Designing an antibody against a Deinococcus ABM domain protein

The target is an ABM domain-containing protein from Deinococcus, possibly one domain of a longer chain. Its binding site combines a helical face, a long loop and the strand that follows it. The binder is an antibody Fv.

Target sequence: MKYVLYQEFHSQSDVTPDLREMRSTYIQYPECDFGFVLRSVDHPETFILETHWNAHPVEIPPHFACDKYRFWTFEAL

Starting antibody: VH: QVQLVQSGAEVAKPGTSVKLSCKASGYTFGTLSAQWVKQRPGQGLEWIGTISLYSGRTGYAQKFQGKATLTADKSSKTVYMHLSSLASEDSAVYYCARYILELKGIREYWGQGTSVTVSS VL: DIVMTQSHLSMSTSLGDPVSITCKASQDIGGVLAWYQQKPGQSPRRLIYSASTRAIGVPDRFTGSGAGTDFTFTISSVQAEDLAVYYCQQYYSSPLTFGGGTKLEIK

Structure prediction before any mutation:
């Protein structure tokens, strides 16, 4: 276990369906172990796609409209 | 293996509209999204908007809201862009680019471009 | 809107030489940047995304670097087929925006 990719999306619309599709794509990579689709309780316009990897992650850019997008890659210590 | 084929060149009068198409052919497991990009002669690239083929969600640059409308037909693997109220500044090449799911990932493919000429 | 600035409209180089193309964002975009190549008469092709990740099938002579506001695209040894216009694109914030392009020419 080596890396965690956090992808943060800001959208006024519920982008959960698109994020679930992205997660389904990620788990097809043998290097990706699993992932979570998260929505902030306090800021419902904020969504996270969190994926866990056994190698350096492959960032897939959003394929849907959203207001802002950024990401971070973390090494698991 | 995947090809994006865009509809043919358009010559149109000011004030009319055109509908461009972008069809994916070849073997695919699925299509996630399409983006449209404008390029006027001798100029750079300008993003118009995107449509998710999964959810139907669209987003547009403000400049193109009311000008461009994106729609999709999943069964034919075709995305459409409707351009309304054509004016001379709409004369350009329009590219579609699509994220397509393949066996082990997503690839970005580009169509060949469609030339639109708006003339009196 | 985030403005992407490529300060050089064109650059000349010799075959086999390295070349670097720069791109500056009007605000911090982290690493949410792509580089595109457009050869004469052809559609654009994405070469780099995530600032430094090569797309599938892209030769390793193409590299990208940078974060925040300043980004660099480098060809380590220019080949004849590399004659093109190169665009940076931010995908951090809607609307997505491209730089103005830098045309690579051979002396």
């Amino acid at each position: 276990m080596k890396y965690v990719l956090y992808q943060e999306f800001h959208s006024q619309s519920d982008v959960t369906p698109d994020l679930r599709e992205m997660r389904s794509t990620y788990i097809q990579y043998p290097e990706c172990d699993f992932g979570f689709v998260l929505r902030s309780v306090d800021h419902p316009e904020t969504f996270i796609l969190e994926t866990h990897w056994n190698a350096h992650p492959v960032e897939i850019p959003p394929h849907f409209a959203c207001d802002k997008y950024r990401f971070w890659t973390f090494e698991a210590l | 293996q995947v090809q994006l084929v865009q509809s043919g060149a358009e010559v149109a009068k000011p004030g009319t509209s055109v509908k461009l198409s972008c069809k994916a052919s070849g073997y695919t497991f699925g299509t996630l999204s399409a983006q449209w990009v404008k390029q006027r002669p001798g100029q750079g690239l300008e993003w118009i908007g995107t449509i998710s083929l999964y959810s139907g969600r669209t987003g547009y640059a403000q400049k193109f809201q009311g000008k461009a409308t994106l729609t999709a037909d999943k069964s034919s693997k075709t995305v459409y862009m409707h351009l309304s109220s054509l004016a001379s500044e709409d004369s350009a090449v329009y590219y579609c680019a699509r994220y397509i799911l393949e066996l082990k990932g997503i690839r970005e493919y580009w169509g060949q471009g469609t030339s639109v000429t708006v003339s009196s | 809107d985030i403005v992407m600035t490529q300060s050089h409209l064109s650059m000349s180089t010799s075959l086999g030489d390295p070349v670097s193309i720069t791109c500056k964002a009007s605000q911090d975009i982290g690493g949410v940047l792509a580089w595109y190549q457009q050869k004469p008469g052809q559609s654009p092709r994405r070469l780099i995304y995530s600032a430094s990740t090569r797309a599938i099938g892209v030769p390793d002579r193409f590299t990208g670097s940078g974060a925040g506001t300043d980004f660099t695209f480098t060809i380590s040894s220019v080949q004849a087929e590399d004659l093109a216009v190169y665009y940076c694109q931010q995908y951090y914030s809607s609307p997505l925006t491209f730089g103005g392009g830098t045309k690579l020419e051979i002396k």

Residues are numbered sequentially along each chain, without an antibody numbering scheme. All structures and binding outcomes here are computed predictions, not measurements. Each mutant is compared with the template, the best design so far.

The first mutant combines light-chain Y91L and Y92H in CDR-L3. Tyr91 hydrogen-bonds to target Glu59 and packs against Pro61 and Tyr69, while Tyr92 pairs its backbone with target Tyr69 and rests on Arg70. The pair probably makes a far worse binder, by prediction. No reliable pose emerges. Leucine cannot supply the tyrosine's hydrogen bond, but the two effects cannot be separated here.

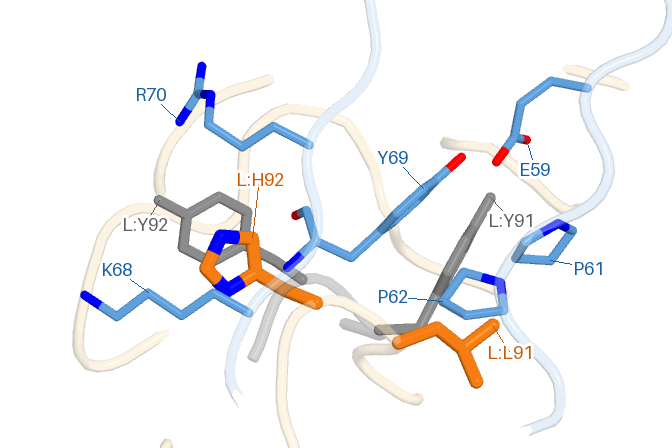
Light-chain Y91L and Y92H near target Glu59, Pro61, Tyr69 and Arg70, with old side chains gray, new ones orange and target residues blue. Only one of the repeated predictions is pictured each time, with dashes for its possible hydrogen bonds; some don't hold up in repeat predictions, and the text doesn't count them.

Light-chain V32I enlarges a CDR-L1 valine lying against target Tyr69, Arg70 and Phe71. The predicted outcome is a complex of about the same stability, so the template stays. Isoleucine keeps all three contacts, though light-chain Tyr91 loses its bond to Glu59 and heavy-chain Leu101 leaves Thr25. An extra carbon seems tolerated without benefit.

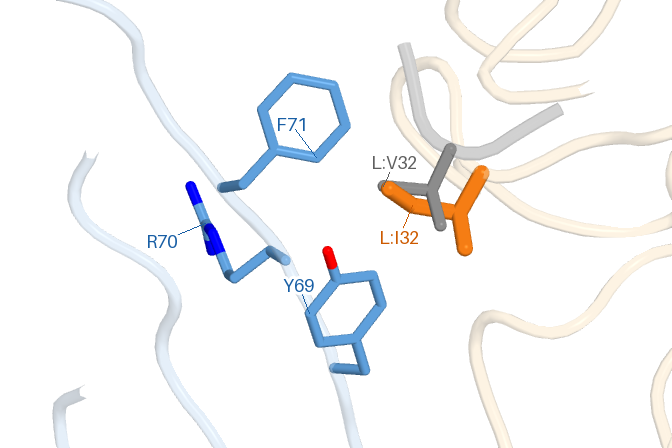
Light-chain V32I beside target Tyr69, Arg70 and Phe71.

Heavy-chain Y99L, at a CDR-H3 tyrosine touching target His63, comes with light-chain V32M at the same valine. Together they make for a worse predicted binder. Methionine retains the valine's partners, but Leu99 has no persistent target contact, and light-chain Ser94 loses its backbone bond to Asp67. Losing the aromatic ring may matter, although either substitution could be responsible.

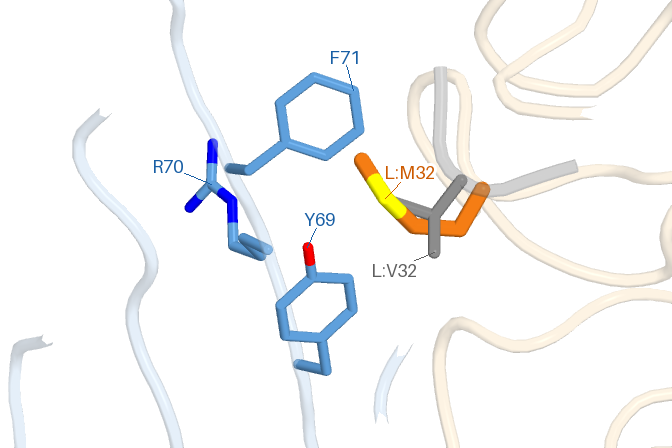
Light-chain V32M beside target Tyr69, Arg70 and Phe71.

Light-chain Y91R replaces the tyrosine that contacts target Glu59, Pro61 and Tyr69. Predicted binding is greatly reduced, and the model finds no dependable pose. Arginine could in principle pair with glutamate, but it presumably cannot reproduce the ring's fit among the target's proline and tyrosine.

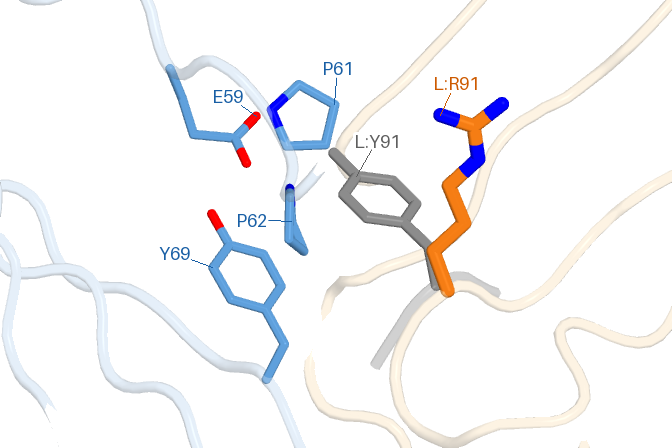
Light-chain Y91R with target Glu59, Pro61, Pro62 and Tyr69.

Heavy-chain S55D alters a CDR-H2 serine that hydrogen-bonds to target Asp18. Following this substitution, the antibody is expected to bind less tightly. Its placement is uncertain, but exchanging a hydroxyl for a carboxylate beside another carboxylate plausibly creates repulsion.

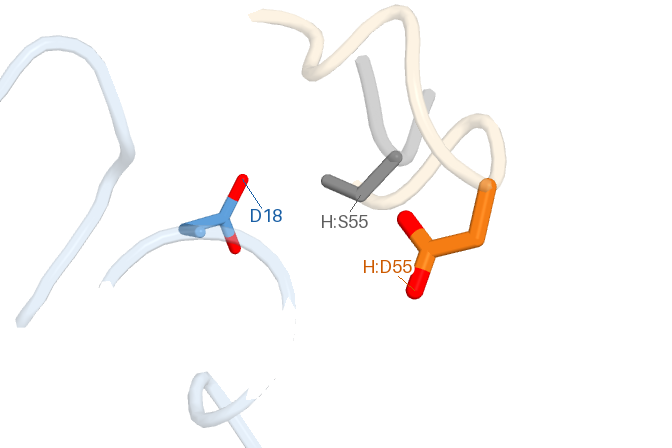
Heavy-chain S55D near target Asp18.

Heavy-chain Y99L appears again, now with light-chain V32Y, changing the residues that meet target His63 and the Tyr69 to Phe71 stretch, respectively. The prediction is a far worse binder, with no trustworthy pose. Since the methionine version shares Y99L and suffers less, tyrosine is probably too bulky at light-chain position 32.

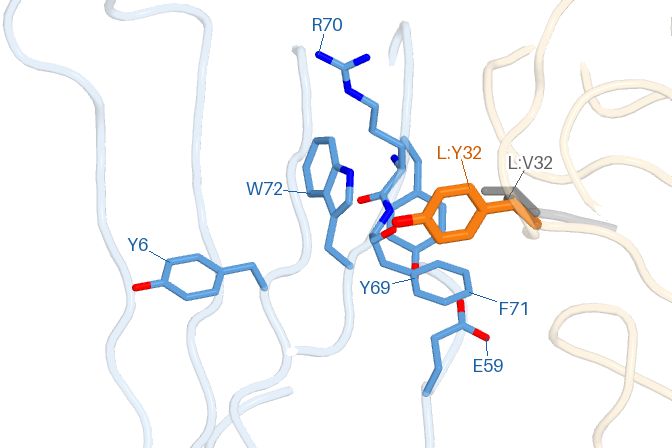
Light-chain V32Y, laid onto the template's pose, with target Glu59, Tyr69, Arg70 and Phe71.

Heavy-chain S33D changes a CDR-H1 serine that touches target His63 and hydrogen-bonds to its backbone. The substitution destabilizes the modelled complex. Aspartate still touches His63 but bonds to the backbone of Phe64 instead. The original bond may be the better one, and partly burying a charge may be costly.

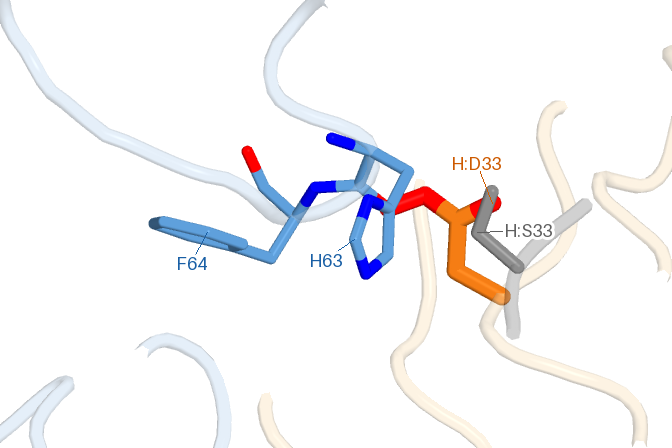
Heavy-chain S33D beside target His63 and Phe64.

Heavy-chain K104L replaces a CDR-H3 lysine that only grazes target Tyr29. It makes for a better predicted binder and enters the template. Leucine makes no lasting contact with the target, so the contacts do not explain the gain.

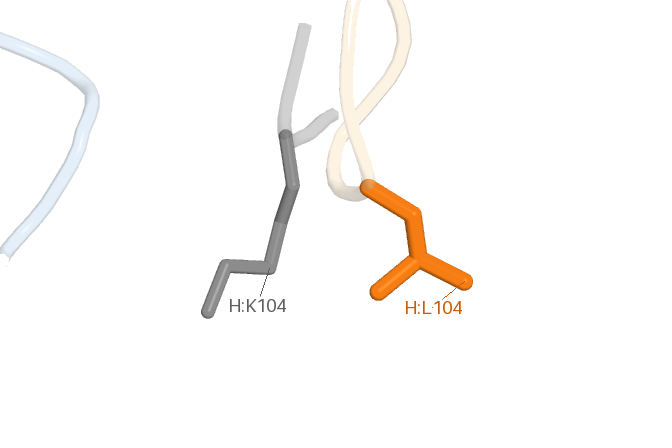
Heavy-chain K104L, with the old binder laid onto the new pose and no target residue close enough to draw.

Heavy-chain L101A shortens a CDR-H3 leucine resting on target Thr25. Predicted binding is reduced. Alanine scarcely reaches Thr25, and although light-chain Tyr92 gains contacts with Lys68 and Tyr69, these apparently do not repay the lost nonpolar packing.

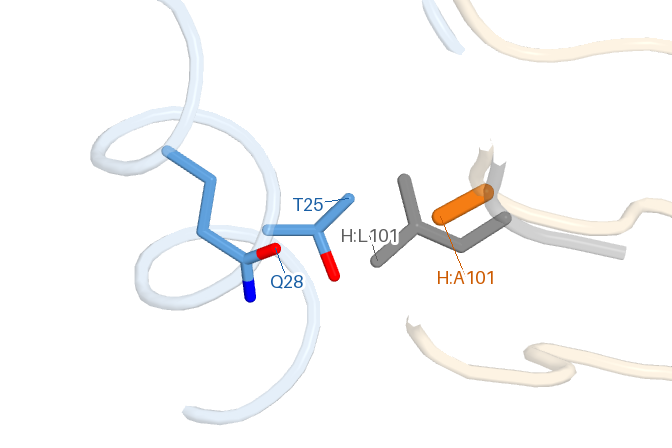
Heavy-chain L101A near target Thr25 and Gln28.

Light-chain Y91D replaces the tyrosine that, in this template, bonds to target Glu59 and packs against Pro61, Pro62 and Tyr69. This antibody is expected to bind far less tightly. It adopts a different pose, with Asp91 hydrogen-bonded to target Ser24. An acid would likely repel Glu59, and the poor showing of every replacement here suggests that the site needs tyrosine's ring and hydroxyl together.

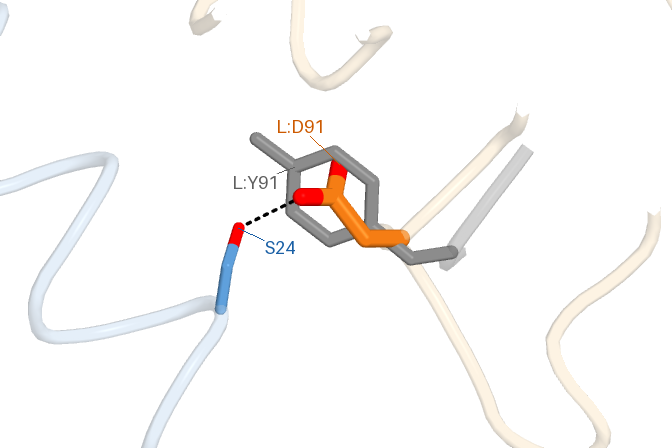
Light-chain Y91D and target Ser24, with the old binder laid onto the new pose.

Light-chain Y92W enlarges the residue that pairs with the backbone of target Tyr69 and lies on Arg70. The mutant is predicted to be a far worse binder. Tryptophan keeps both contacts, but light-chain Ser93 loses its bond to the Asp67 backbone, and heavy-chain Arg57 now merely touches Ser13 instead of bonding to it. The larger ring may shift CDR-L3, though these changes hardly account for so large a loss.

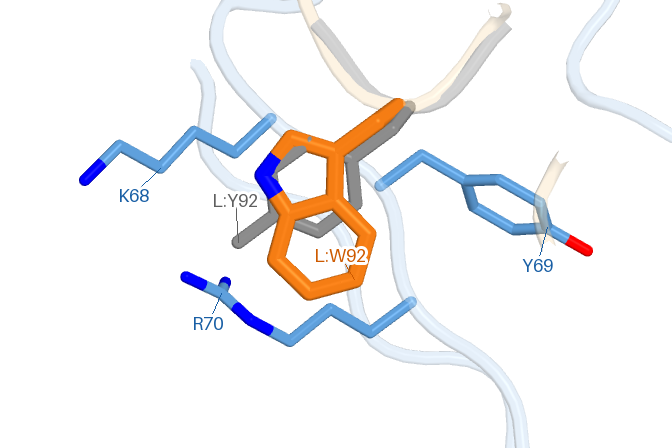
Light-chain Y92W beside target Lys68, Tyr69 and Arg70.

Heavy-chain S52F changes the other CDR-H2 serine bonded to target Asp18. The computed outcome is a greatly destabilized complex, without a reliable pose. Phenylalanine cannot make that hydrogen bond and probably crowds a space suited to serine.

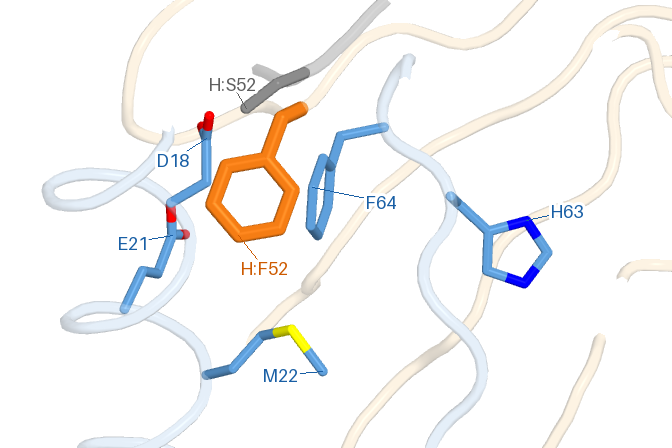
Heavy-chain S52F among target Asp18, Glu21, Met22, His63 and Phe64.

Heavy-chain S33T and Y99H alter the serine bonded to the backbone of target His63 and the tyrosine that now rests on Pro61. They make for a far worse predicted binder, whose position is unresolved. Threonine's methyl group may crowd the target loop, or histidine may cover it less well; neither is tested alone.

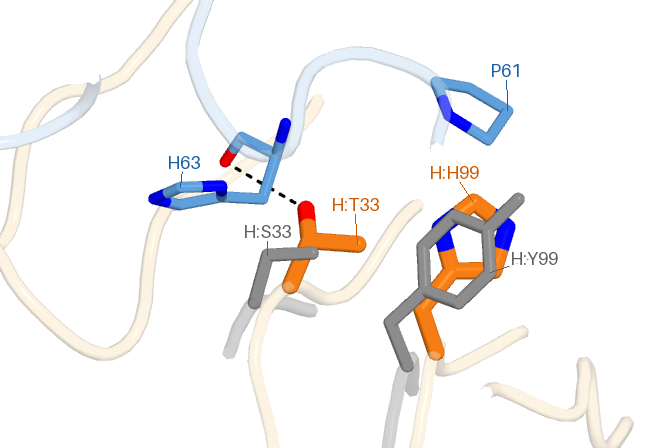
Heavy-chain S33T and Y99H near target Pro61 and His63.

Heavy-chain Y54V shrinks a CDR-H2 tyrosine lying against target Pro17 and Glu21. Predicted binding is greatly improved, and this mutant becomes the template. Valine packs against Asp18 and Glu21, while heavy-chain Arg57 loses its salt bridge to Asp18. A compact side chain may sit more comfortably against the helix, and that salt bridge appears dispensable.

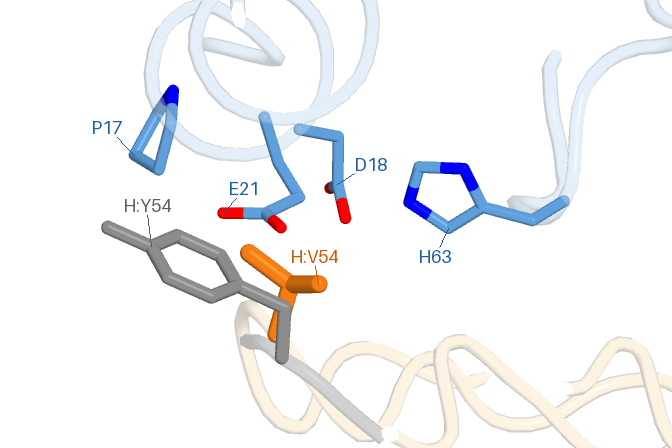
Heavy-chain Y54V with target Pro17, Asp18, Glu21 and His63.

Heavy-chain I106V trims a CDR-H3 isoleucine touching target Thr25 and Ile60, while light-chain G31K replaces a CDR-L1 glycine that just brushes Phe71. Following both, the antibody is expected to bind more tightly, and both are kept. Val106 retains only Ile60, Lys31 still barely meets Phe71, and light-chain Ser50 stops packing on Phe71. These contacts do not explain the improvement, and neither substitution can be credited alone.

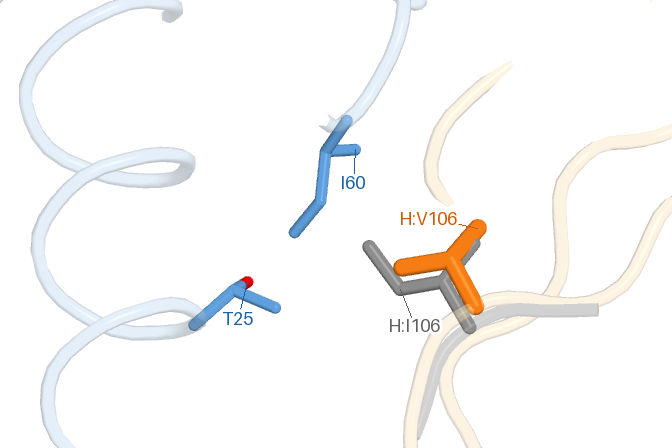
Heavy-chain I106V near target Thr25 and Ile60.

This last mutant is the best overall, carrying heavy-chain Y54V, K104L and I106V with light-chain G31K. Its interface is modelled with confidence, and it is predicted to bind far better than the starting antibody.

Final antibody: VH: QVQLVQSGAEVAKPGTSVKLSCKASGYTFGTLSAQWVKQRPGQGLEWIGTISLVSGRTGYAQKFQGKATLTADKSSKTVYMHLSSLASEDSAVYYCARYILELLGVREYWGQGTSVTVSS VL: DIVMTQSHLSMSTSLGDPVSITCKASQDIGKVLAWYQQKPGQSPRRLIYSASTRAIGVPDRFTGSGAGTDFTFTISSVQAEDLAVYYCQQYYSSPLTFGGGTKLEIK

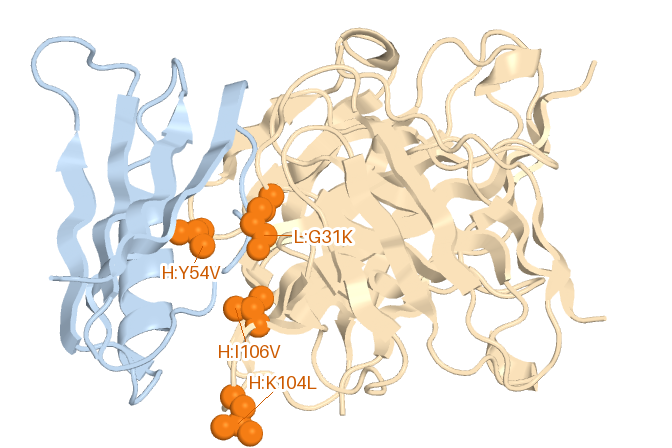
The final complex, with the target pale blue, the antibody pale orange and the substituted side chains as orange spheres.

On the target's helix, the predictions favor small hydroxyl residues at heavy-chain 52 and 55 to bond with Asp18, a compact valine at 54, and a leucine at 101 long enough to reach Thr25. Along the target's loop, they favor heavy-chain Ser33 against the His63 backbone and, less certainly, Tyr99 over Pro61 and His63. Light-chain Tyr91 appears especially important, joining a hydrogen bond to Glu59 with aromatic packing. At the target's strand, they favor valine or isoleucine at light-chain 32 and tyrosine at 92, with the CDR-L3 backbone bonded to Asp67 and Tyr69. They disfavor acids facing Asp18, Glu59 or His63, and larger rings at heavy-chain 52 or light-chain 32 and 92. The predicted gains come from changes around these anchors that leave the anchors themselves in place.